Target: Ricin B lectin domain-containing protein, from Actinomycetes (possibly one domain of it).

Target sequence: MPPIPVRPGIYKIHAHIIGPTSLVTATEYAVKNGAPVITDRLNPLPIEQEWVIEPTEPVPGAPYVMRLAQHDQAGLVVAEEKLWVNNVPRAEWAQFTFEHVIGGVKILSDKGLALRAGHRGAQLELVAPKPEFQETWTLEFVSQIGEEE

Starting binder, the first reference: DIEAELEEAAEDDEPEAKELAEEALDVLKEWRKAKASTSDTVVLGSGSTISRAKYMRYLRRYLKRETRRYLRKHPGSDSEVIRVSRRFLRSMQ

Here is the predicted structure of the unmutated complex.
Amino acid sequence: MPPIPVRPGIYKIHAHIIGPTSLVTATEYAVKNGAPVITDRLNPLPIEQEWVIEPTEPVPGAPYVMRLAQHDQAGLVVAEEKLWVNNVPRAEWAQFTFEHVIGGVKILSDKGLALRAGHRGAQLELVAPKPEFQETWTLEFVSQIGEEE
Amino acid sequence: DIEAELEEAAEDDEPEAKELAEEALDVLKEWRKAKASTSDTVVLGSGSTISRAKYMRYLRRYLKRETRRYLRKHPGSDSEVIRVSRRFLRSMQ
């Protein structure tokens, strides 16, 4: 499946796991040494559940990076086939592509591994792609980057 | 009284107006807590911390964003929730 374009912006990223709404969630906001990224219920104030998705380059087909919307130093990284948020230079952030699937999108690392949700509260994993709902995500566009200023 | 007006707006039959009112009430609760606090930091639901000042700026920006989002979906709306939300935003400056 070819990668799809994603409008650069701030998103809530919904897992398709059984039960209440579950969002990609940083377990720490002021990340210093890396923190697990989990699924969690929508918080009343979703400061740890809002992610900038933007391309690495302004060209079609470029992979994307993702970071906390309110913490421009805290980017998503992959280590040990798991998803972390970490305060490291942007060049070290993991790169992702997106593919249409039934029910949403698949999120793929630069190694071709798919982002997978476990149970609510579990750290997200990168796995060999399968046609499973746990690897299917919905990107809810919230706003353009910088519009809140 | 902003809280009483938001509580009335949260009883609106229109789901998106109700949702904005409920979000504004959540912001108001957190704003009052942060404003009354003597600590330089706020503990988030995750247990993580953020500076109190940064959190208060986020609260205002979040409400402003959600109000604008509602208006884009309902252009020209004069609903009670919009009027109260704008007044609340002004009080947060």

Structures and binding outcomes alike are model predictions here, and experiments could show something different.

### Step 1: position 88

The replacement was F to L at position 88, in the binder's helix 4. F88 had no steady contact with the target, so this step tested a residue away from the interface.

Affinity for the target after F to L at position 88 was predicted to be about unchanged, and the reference stayed as it was. L88 made no steady target contact either. Elsewhere, binder R65 lost its packing on the target's S143 and came near the like-charged K12, while R68 lost a hydrogen bond to the backbone of E147. Those shifts did not add up to a clear predicted effect.

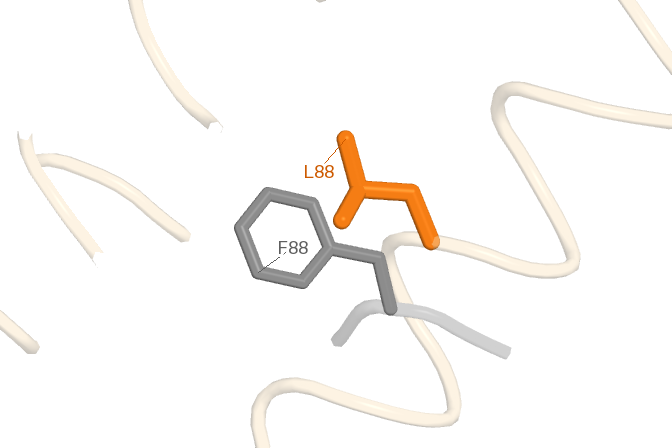
Close-up of F to L at position 88, old side chain gray and new one orange, with no target residue (blue elsewhere) close enough to be drawn. In every panel, a dashed line is a polar contact in that particular model; only those that persist from model to model count as bonds in the text.

### Step 2: position 65

The replacement was R to H at position 65, in helix 3. R65 formed salt bridges with the target's E50 and E148 and packed on V142, S143 and E148.

Applied to this binder, R to H at position 65 was predicted to be strongly detrimental to binding the target, so R65 was kept. The model gave no dependable placement for the variant, and H65's contacts cannot be read. A likely reason is charge: histidine is smaller and mostly uncharged at neutral pH, a poor substitute for arginine between two acids.

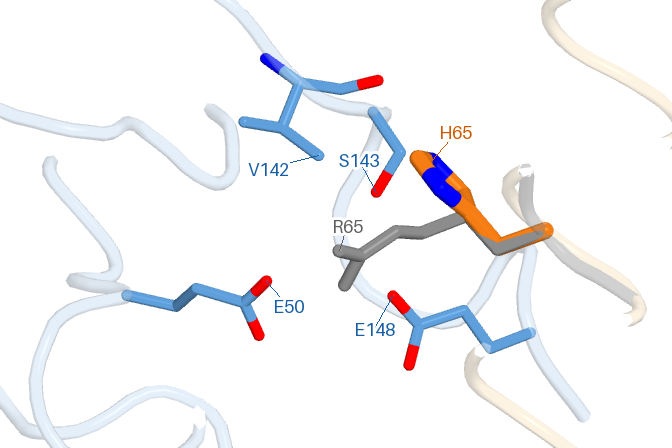
Close-up of R to H at position 65, laid onto the reference's placement, with target residues E50, V142, S143 and E148.

### Step 3: positions 50 and 72

Two replacements came together: I to V at position 50, in strand 2, and R to K at position 72, in helix 3. I50 packed on the target's Y29, and R72 formed a salt bridge with E147.

The double variant probably binds far less strongly, by prediction, and neither replacement was carried forward. Its position on the target could not be modelled with confidence. Both changes are conservative, one trimming a greasy side chain and the other keeping a positive charge, so the old contacts do not explain so large a loss, nor show which replacement caused it.

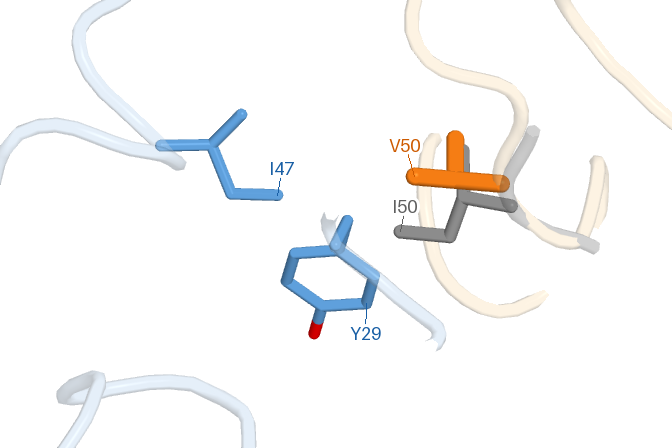
Close-up of I to V at position 50, laid onto the reference's placement, with target residues Y29 and I47.

### Step 4: position 30

The replacement was E to Q at position 30, in helix 2. E30 packed on the target's L45, with no charged partner seen on the target.

Set against the reference, E to Q at position 30 was predicted to be worse, and E30 stayed. No reliable arrangement emerged for Q30. The two side chains are nearly the same size, so the missing negative charge is the obvious difference, but the contact with L45 does not say why that charge would matter.

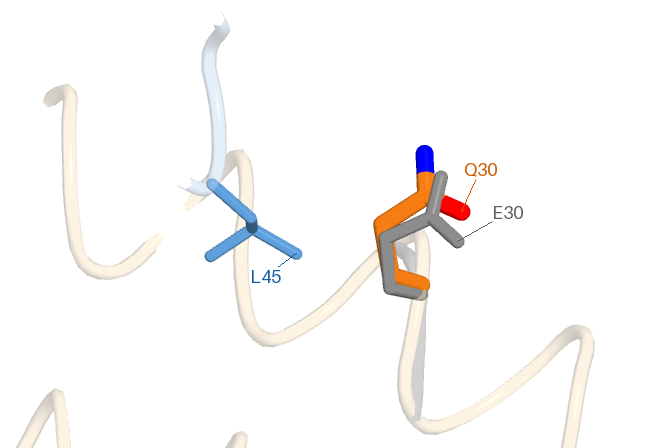
Close-up of E to Q at position 30, laid onto the reference's placement, with target residue L45.

### Step 5: positions 58, 61 and 62

Three helix 3 replacements came together: Y to G at position 58, R to H at 61 and Y to W at 62. Y58 packed on the target's I47 and Q70 and hydrogen-bonded to E50 and to the backbone of I47. R61 packed on E148 and formed a salt bridge with E149. Y62 packed on L45 and P46.

Affinity for the target after these three replacements was predicted to be much reduced, and all were dropped. The model could not place the variant convincingly. Glycine has no side chain to replace what Y58 offered, which probably contributed, though the three effects cannot be separated.

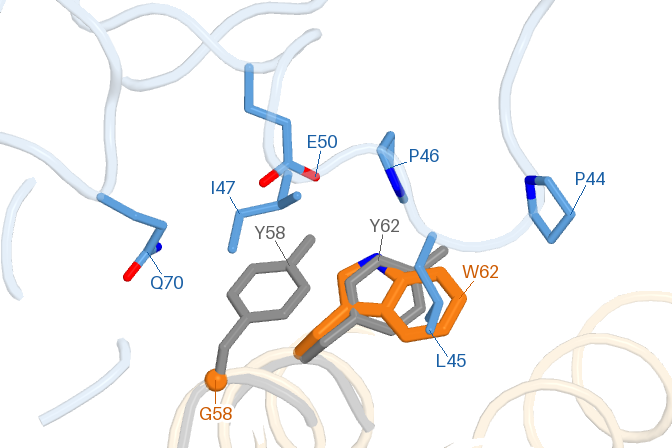
Close-up of Y to W at position 62 and Y to G at position 58, laid onto the reference's placement, with target residues P44, L45, P46, I47, E50 and Q70.

### Step 6: positions 30, 44 and 65

The replacements were E to Q at position 30, L to M at 44 and R to L at 65. E30 packed on the target's L45. L44, in strand 1, packed on Y29, I47 and E48. R65 held its salt bridges with E50 and E148 and packed on V142, S143 and E148.

Applied to this binder, the trio was predicted to be strongly detrimental to binding the target, and the reference was retained. Its contacts are unknown, as no trustworthy complex was produced. Leucine at 65 cannot pair with acids, a plausible part of the loss, but M44 cannot be judged from this combination.

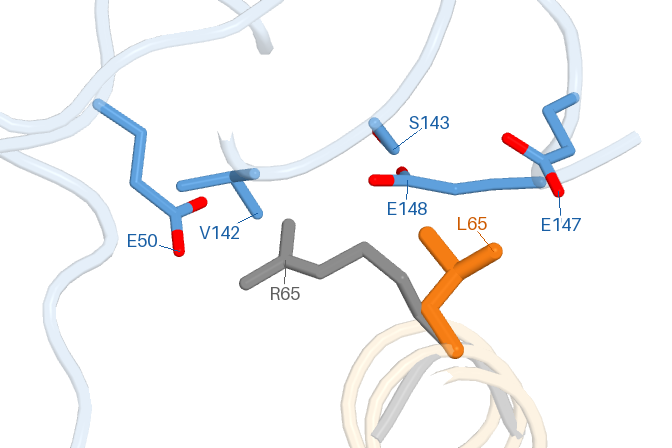
Close-up of R to L at position 65, laid onto the reference's placement, with target residues E50, V142, S143, E147 and E148.

### Step 7: positions 58 and 59

The replacements were Y to E at position 58 and L to P at 59, neighbors in helix 3. Y58 packed on the target's I47 and Q70 and hydrogen-bonded to E50 and to the backbone of I47; L59 packed on L45.

The double variant probably binds far less strongly, by prediction, and the reference kept Y58 and L59. The modelled complex was too uncertain to yield contacts. Two problems are likely: E58 would bring negative charge toward the target's E50, and proline tends to disrupt a helix. Their shares are unknown.

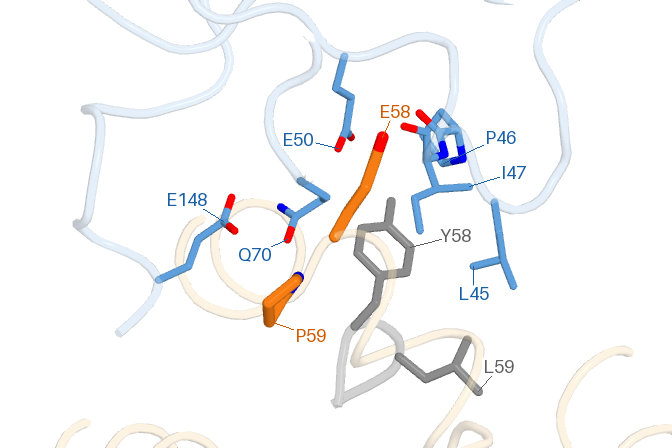
Close-up of Y to E at position 58 and L to P at position 59, laid onto the reference's placement, with target residues L45, P46, I47, E50, Q70 and E148.

### Step 8: positions 46, 59 and 66

The replacements were S to D at position 46, L to A at 59 and E to S at 66. S46, in a loop, hydrogen-bonded to the target's E48. L59 packed on L45, and E66 only grazed V142.

Measured against the reference, the triple variant was predicted to be far worse, and nothing was carried forward. Again there was no settled interface to inspect. D46 would set an acid near the acidic E48, and A59 offers less greasy surface to L45; either could have hurt.

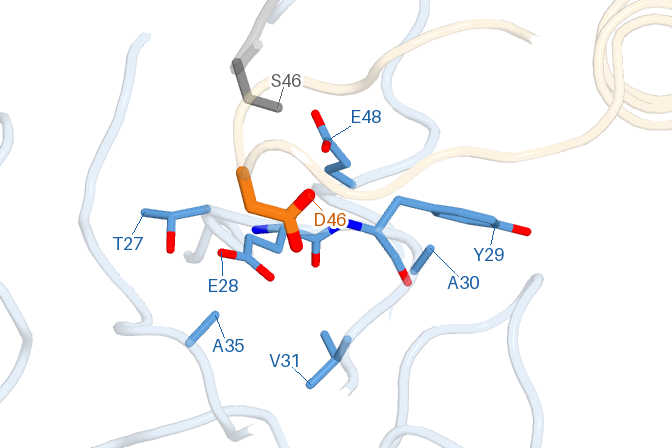
Close-up of S to D at position 46, laid onto the reference's placement, with target residues T27, E28, Y29, A30, V31, A35 and E48.

### Step 9: positions 26, 51 and 61

The replacements were D to N at position 26, S to P at 51 and R to K at 61. D26, in helix 2, packed on the target's P44. S51, in strand 2, had no steady target contact. R61 packed on E148 and formed a salt bridge with E149.

Affinity for the target after these three replacements was predicted to be greatly improved, and all three entered the reference. N26 still packed on P44 and K61 on E148, while P51 touched nothing steadily. The salt bridge with E149 went, as did Y58's hydrogen bond to the backbone of I47. The contacts therefore do not explain the gain, and no single replacement can claim it.

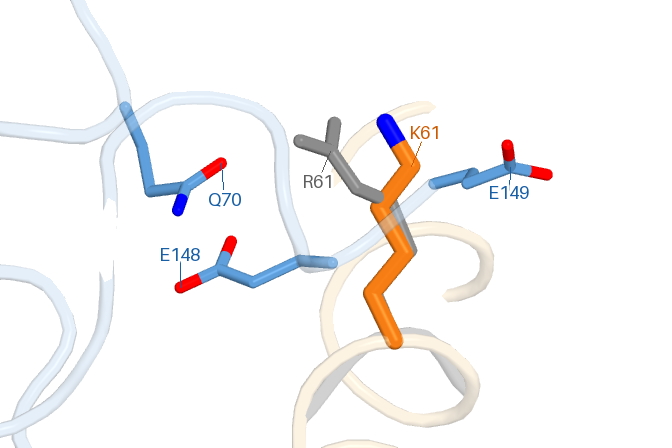
Close-up of R to K at position 61, with target residues Q70, E148 and E149.

### Step 10: positions 45 and 62

The replacements were G to A at position 45, in a loop, and Y to F at 62. G45 had no steady target contact; Y62 packed on the target's L45 and P46.

Applied to this binder, the pair was predicted to be beneficial for binding the target, and both replacements were carried forward. A45 lightly touched N43 and E48, and F62 kept the packing on L45 and P46. The aromatic ring seems to serve this greasy patch without its hydroxyl, though the gain cannot be assigned to either position.

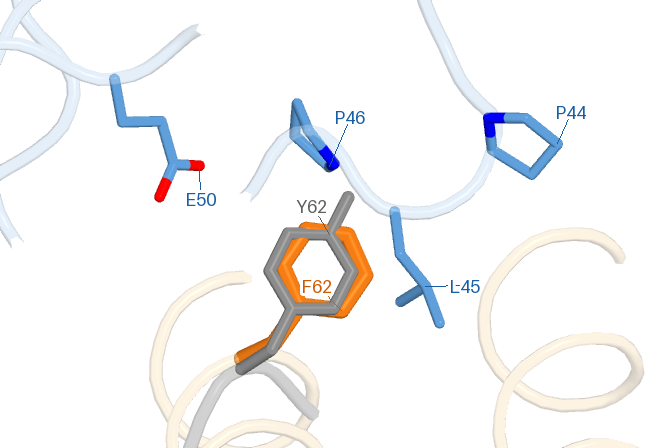
Close-up of Y to F at position 62, with target residues P44, L45, P46 and E50.

### Step 11: positions 46 and 65

The replacements were S to Q at position 46 and R to Y at 65. In the updated reference, S46 packed on the target's T27 and hydrogen-bonded to E48, while R65 formed a salt bridge with E50 and packed on V142.

The double variant probably binds far less strongly, by prediction, so S46 and R65 remained. Neither new side chain could be placed with confidence. Tyrosine is neutral and cannot form R65's salt bridge, a likely cost; the bulkier Q46 may have added another.

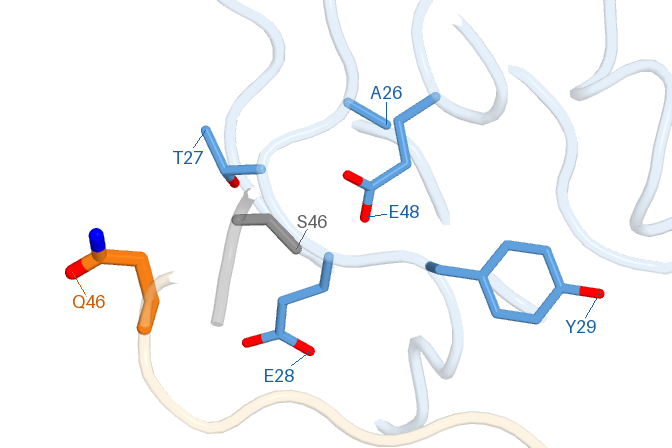
Close-up of S to Q at position 46, laid onto the reference's placement, with target residues A26, T27, E28, Y29 and E48.

### Step 12: positions 46, 68 and 69

The replacements were S to M at position 46, R to E at 68 and R to F at 69. S46 packed on the target's T27 and hydrogen-bonded to E48. R68 made only slight contact with E147. R69 formed a salt bridge with E140, despite sitting close to the like-charged K12.

Relative to the reference, the triple variant was predicted to be far worse, and it was set aside. No clear picture of its contacts was available. Together the changes remove two positive charges and add a negative one near target acids, a probable but not isolated cause.

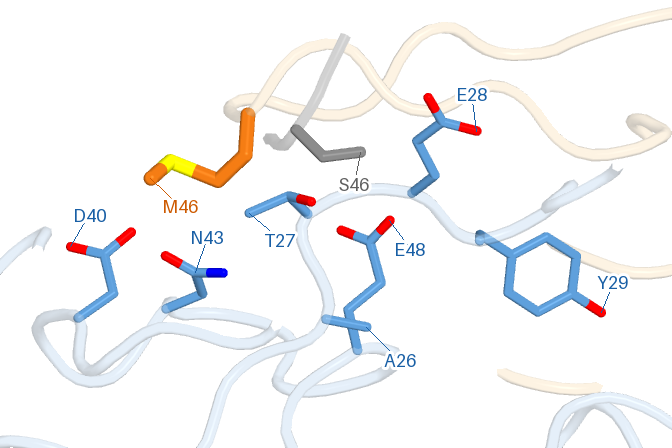
Close-up of S to M at position 46, laid onto the reference's placement, with target residues A26, T27, E28, Y29, D40, N43 and E48.

### Step 13: positions 11, 51 and 62

The replacements were E to A at position 11, in helix 1, P to S at 51 and F to Y at 62. E11 and P51 had no steady target contact; F62 packed on the target's L45 and P46.

Affinity for the target after this trio was predicted to be about unchanged, so the reference kept E11, P51 and F62. Y62 packed on the same two residues, and the backbone of S46 gained a hydrogen bond to E48. Phenylalanine and tyrosine both offer a ring here, which may be why they look interchangeable.

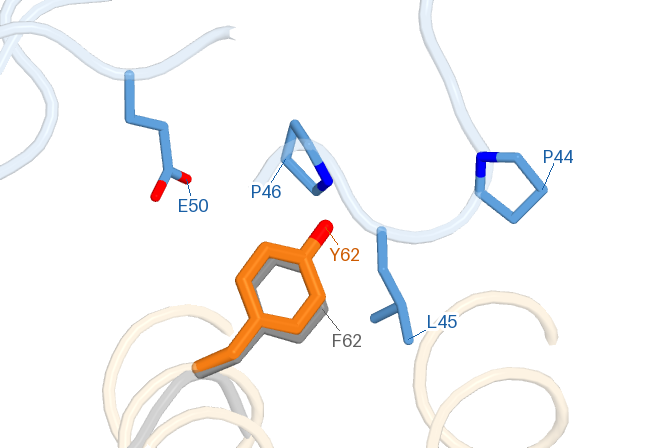
Close-up of F to Y at position 62, with target residues P44, L45, P46 and E50.

### Step 14: positions 44, 54 and 62

The replacements were L to Q at position 44, K to H at 54 and F to Q at 62. L44 packed on the target's Y29, I47 and E48. K54 hydrogen-bonded to Y29 and to the backbone of Q70. F62 packed on L45 and P46.

Applied to this binder, the trio was predicted to be strongly detrimental to binding the target, and none was kept. Q44 retained only a hydrogen bond to E48, H54 lost the one to Q70, and Q62 barely met L45 and P46. E30 also lost its packing on L45. Swapping two greasy side chains for polar ones probably weakened the contact with this nonpolar surface.

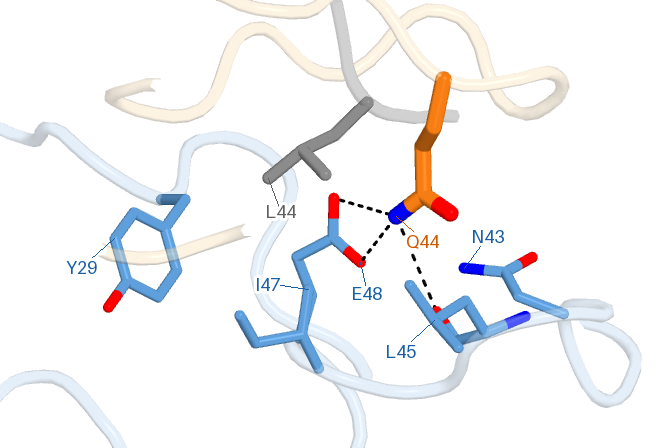
Close-up of L to Q at position 44, with target residues Y29, N43, L45, I47 and E48.

### Step 15: positions 65 and 68

The replacements were R to F at position 65 and R to S at 68. R65 formed a salt bridge with the target's E50 and packed on V142; R68 lightly touched E147.

The double variant probably binds far less strongly, by prediction, and both arginines stayed. The new contacts remain unresolved. Two positive charges facing acidic residues were lost at once, which likely mattered, without showing how much each contributed.

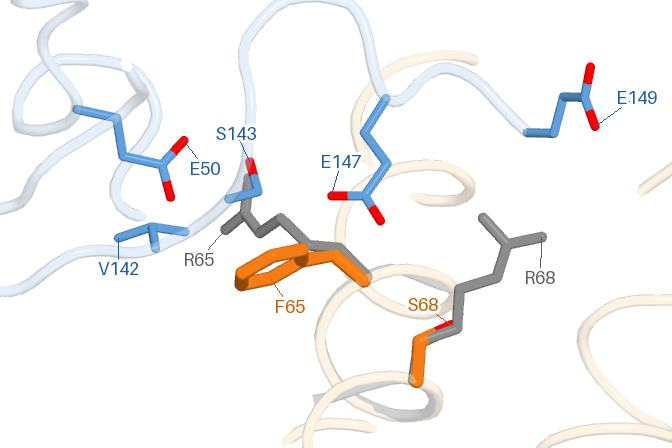
Close-up of R to F at position 65 and R to S at position 68, laid onto the reference's placement, with target residues E50, V142, S143, E147 and E149.

### Step 16: positions 61 and 62

The replacements were K to G at position 61 and F to I at 62. K61 made slight contact with the target's E148, and F62 packed on L45 and P46.

Compared with the reference, the double variant was predicted to be far worse, and the reference did not change. G61 still brushed E148, but I62 only skimmed L45 and no longer reached P46. Y58 and R68 gained hydrogen bonds to the backbones of I47 and E147, while S48 lost one to the backbone of A30. The missing aromatic ring at 62 is a likely factor, though glycine at 61 may also have cost something.

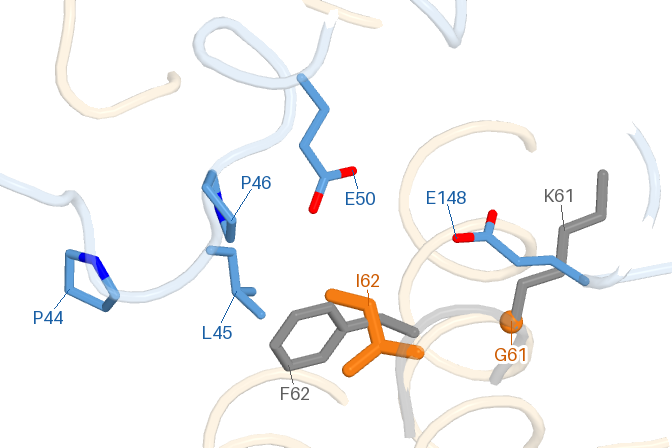
Close-up of F to I at position 62 and K to G at position 61, with target residues P44, L45, P46, E50 and E148.

### Step 17: position 54

The replacement was K to Q at position 54, in helix 3. K54 hydrogen-bonded to the target's Y29 and to the backbone of Q70.

Affinity for the target after K to Q at position 54 was predicted to be improved, and Q54 joined the reference. It kept both hydrogen bonds, and the backbone of S46 gained one to E48. Glutamine seems able to do the polar work here without a positive charge.

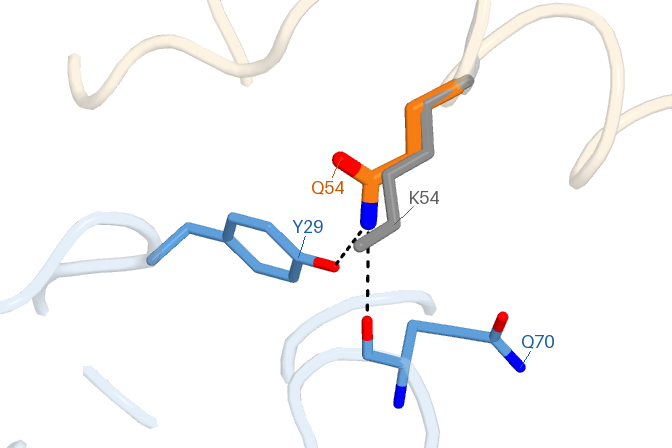
Close-up of K to Q at position 54, with target residues Y29 and Q70.

### Step 18: positions 3 and 84

The replacements were E to Q at position 3, in helix 1, and V to T at 84, in helix 4. Neither E3 nor V84 had a steady target contact.

Applied to this binder, the pair was predicted to be about neutral for binding the target, and the reference was left alone. Q3 and T84 made no steady contact either, which fits the small effect.

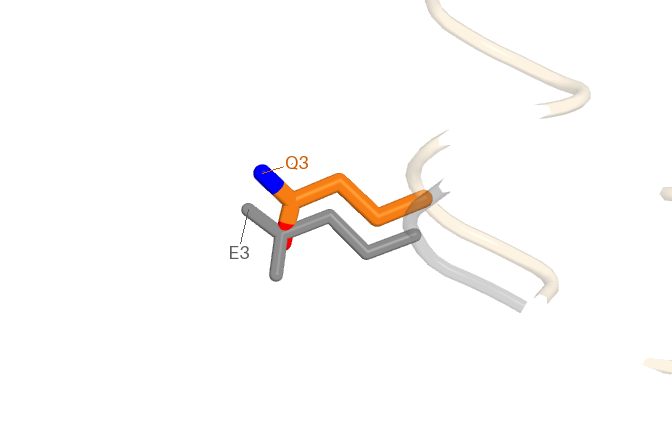
Close-up of E to Q at position 3, with no target residue close enough to be drawn.

### The final design

The best design is the reference from step 17, carrying N26, A45, P51, Q54, K61 and F62. It was predicted to bind far better than the starting binder.

Final sequence: DIEAELEEAAEDDEPEAKELAEEALNVLKEWRKAKASTSDTVVLASGSTIPRAQYMRYLRKFLKRETRRYLRKHPGSDSEVIRVSRRFLRSMQ

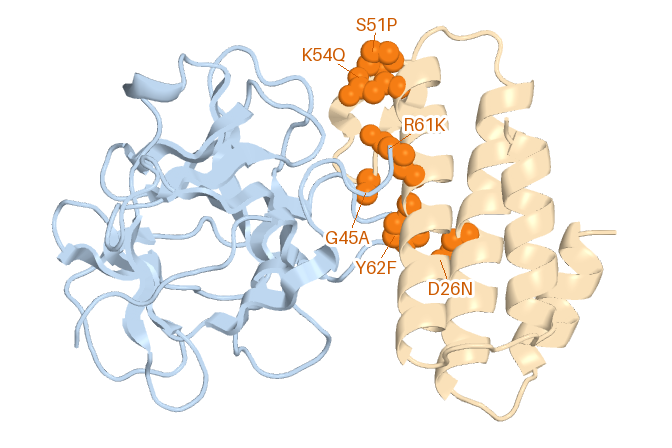
The whole final complex, target pale blue and binder pale orange, with the side chains that differ from the start as orange spheres.

### What this target wants from a binder

The predictions favor a greasy center with charged and polar contacts around it. At position 62, facing the target's L45 and P46, they favor an aromatic ring: F and Y looked equivalent, while sets containing Q or I fell far behind. W also failed, but alongside two other changes. L44, I50 and L59 supply further nonpolar packing on Y29, I47 and L45, and every set that altered them lost ground, though none was tested alone.

Position 65 gives the firmest warning. R to H failed badly by itself, and L, Y and F failed in combinations, so the predictions favor keeping arginine near E50 and E148. R68 and R69 also face acids and are best left positive, with less certainty. At 61, lysine was compatible with the largest gain.

Y58 combines packing with a hydrogen bond to E50, and is best kept. S46 suits its place near T27 and E48; D, Q and M all appeared in losing sets. At 54, neutral Q was favored over K. E30 should stay, although its contact does not explain why.

What to avoid, then, is adding negative charge near the target's acids, putting polar side chains on its greasy patch, or placing proline within helix 3. Positions 3, 84 and 88, away from the interface, appear to offer little leverage.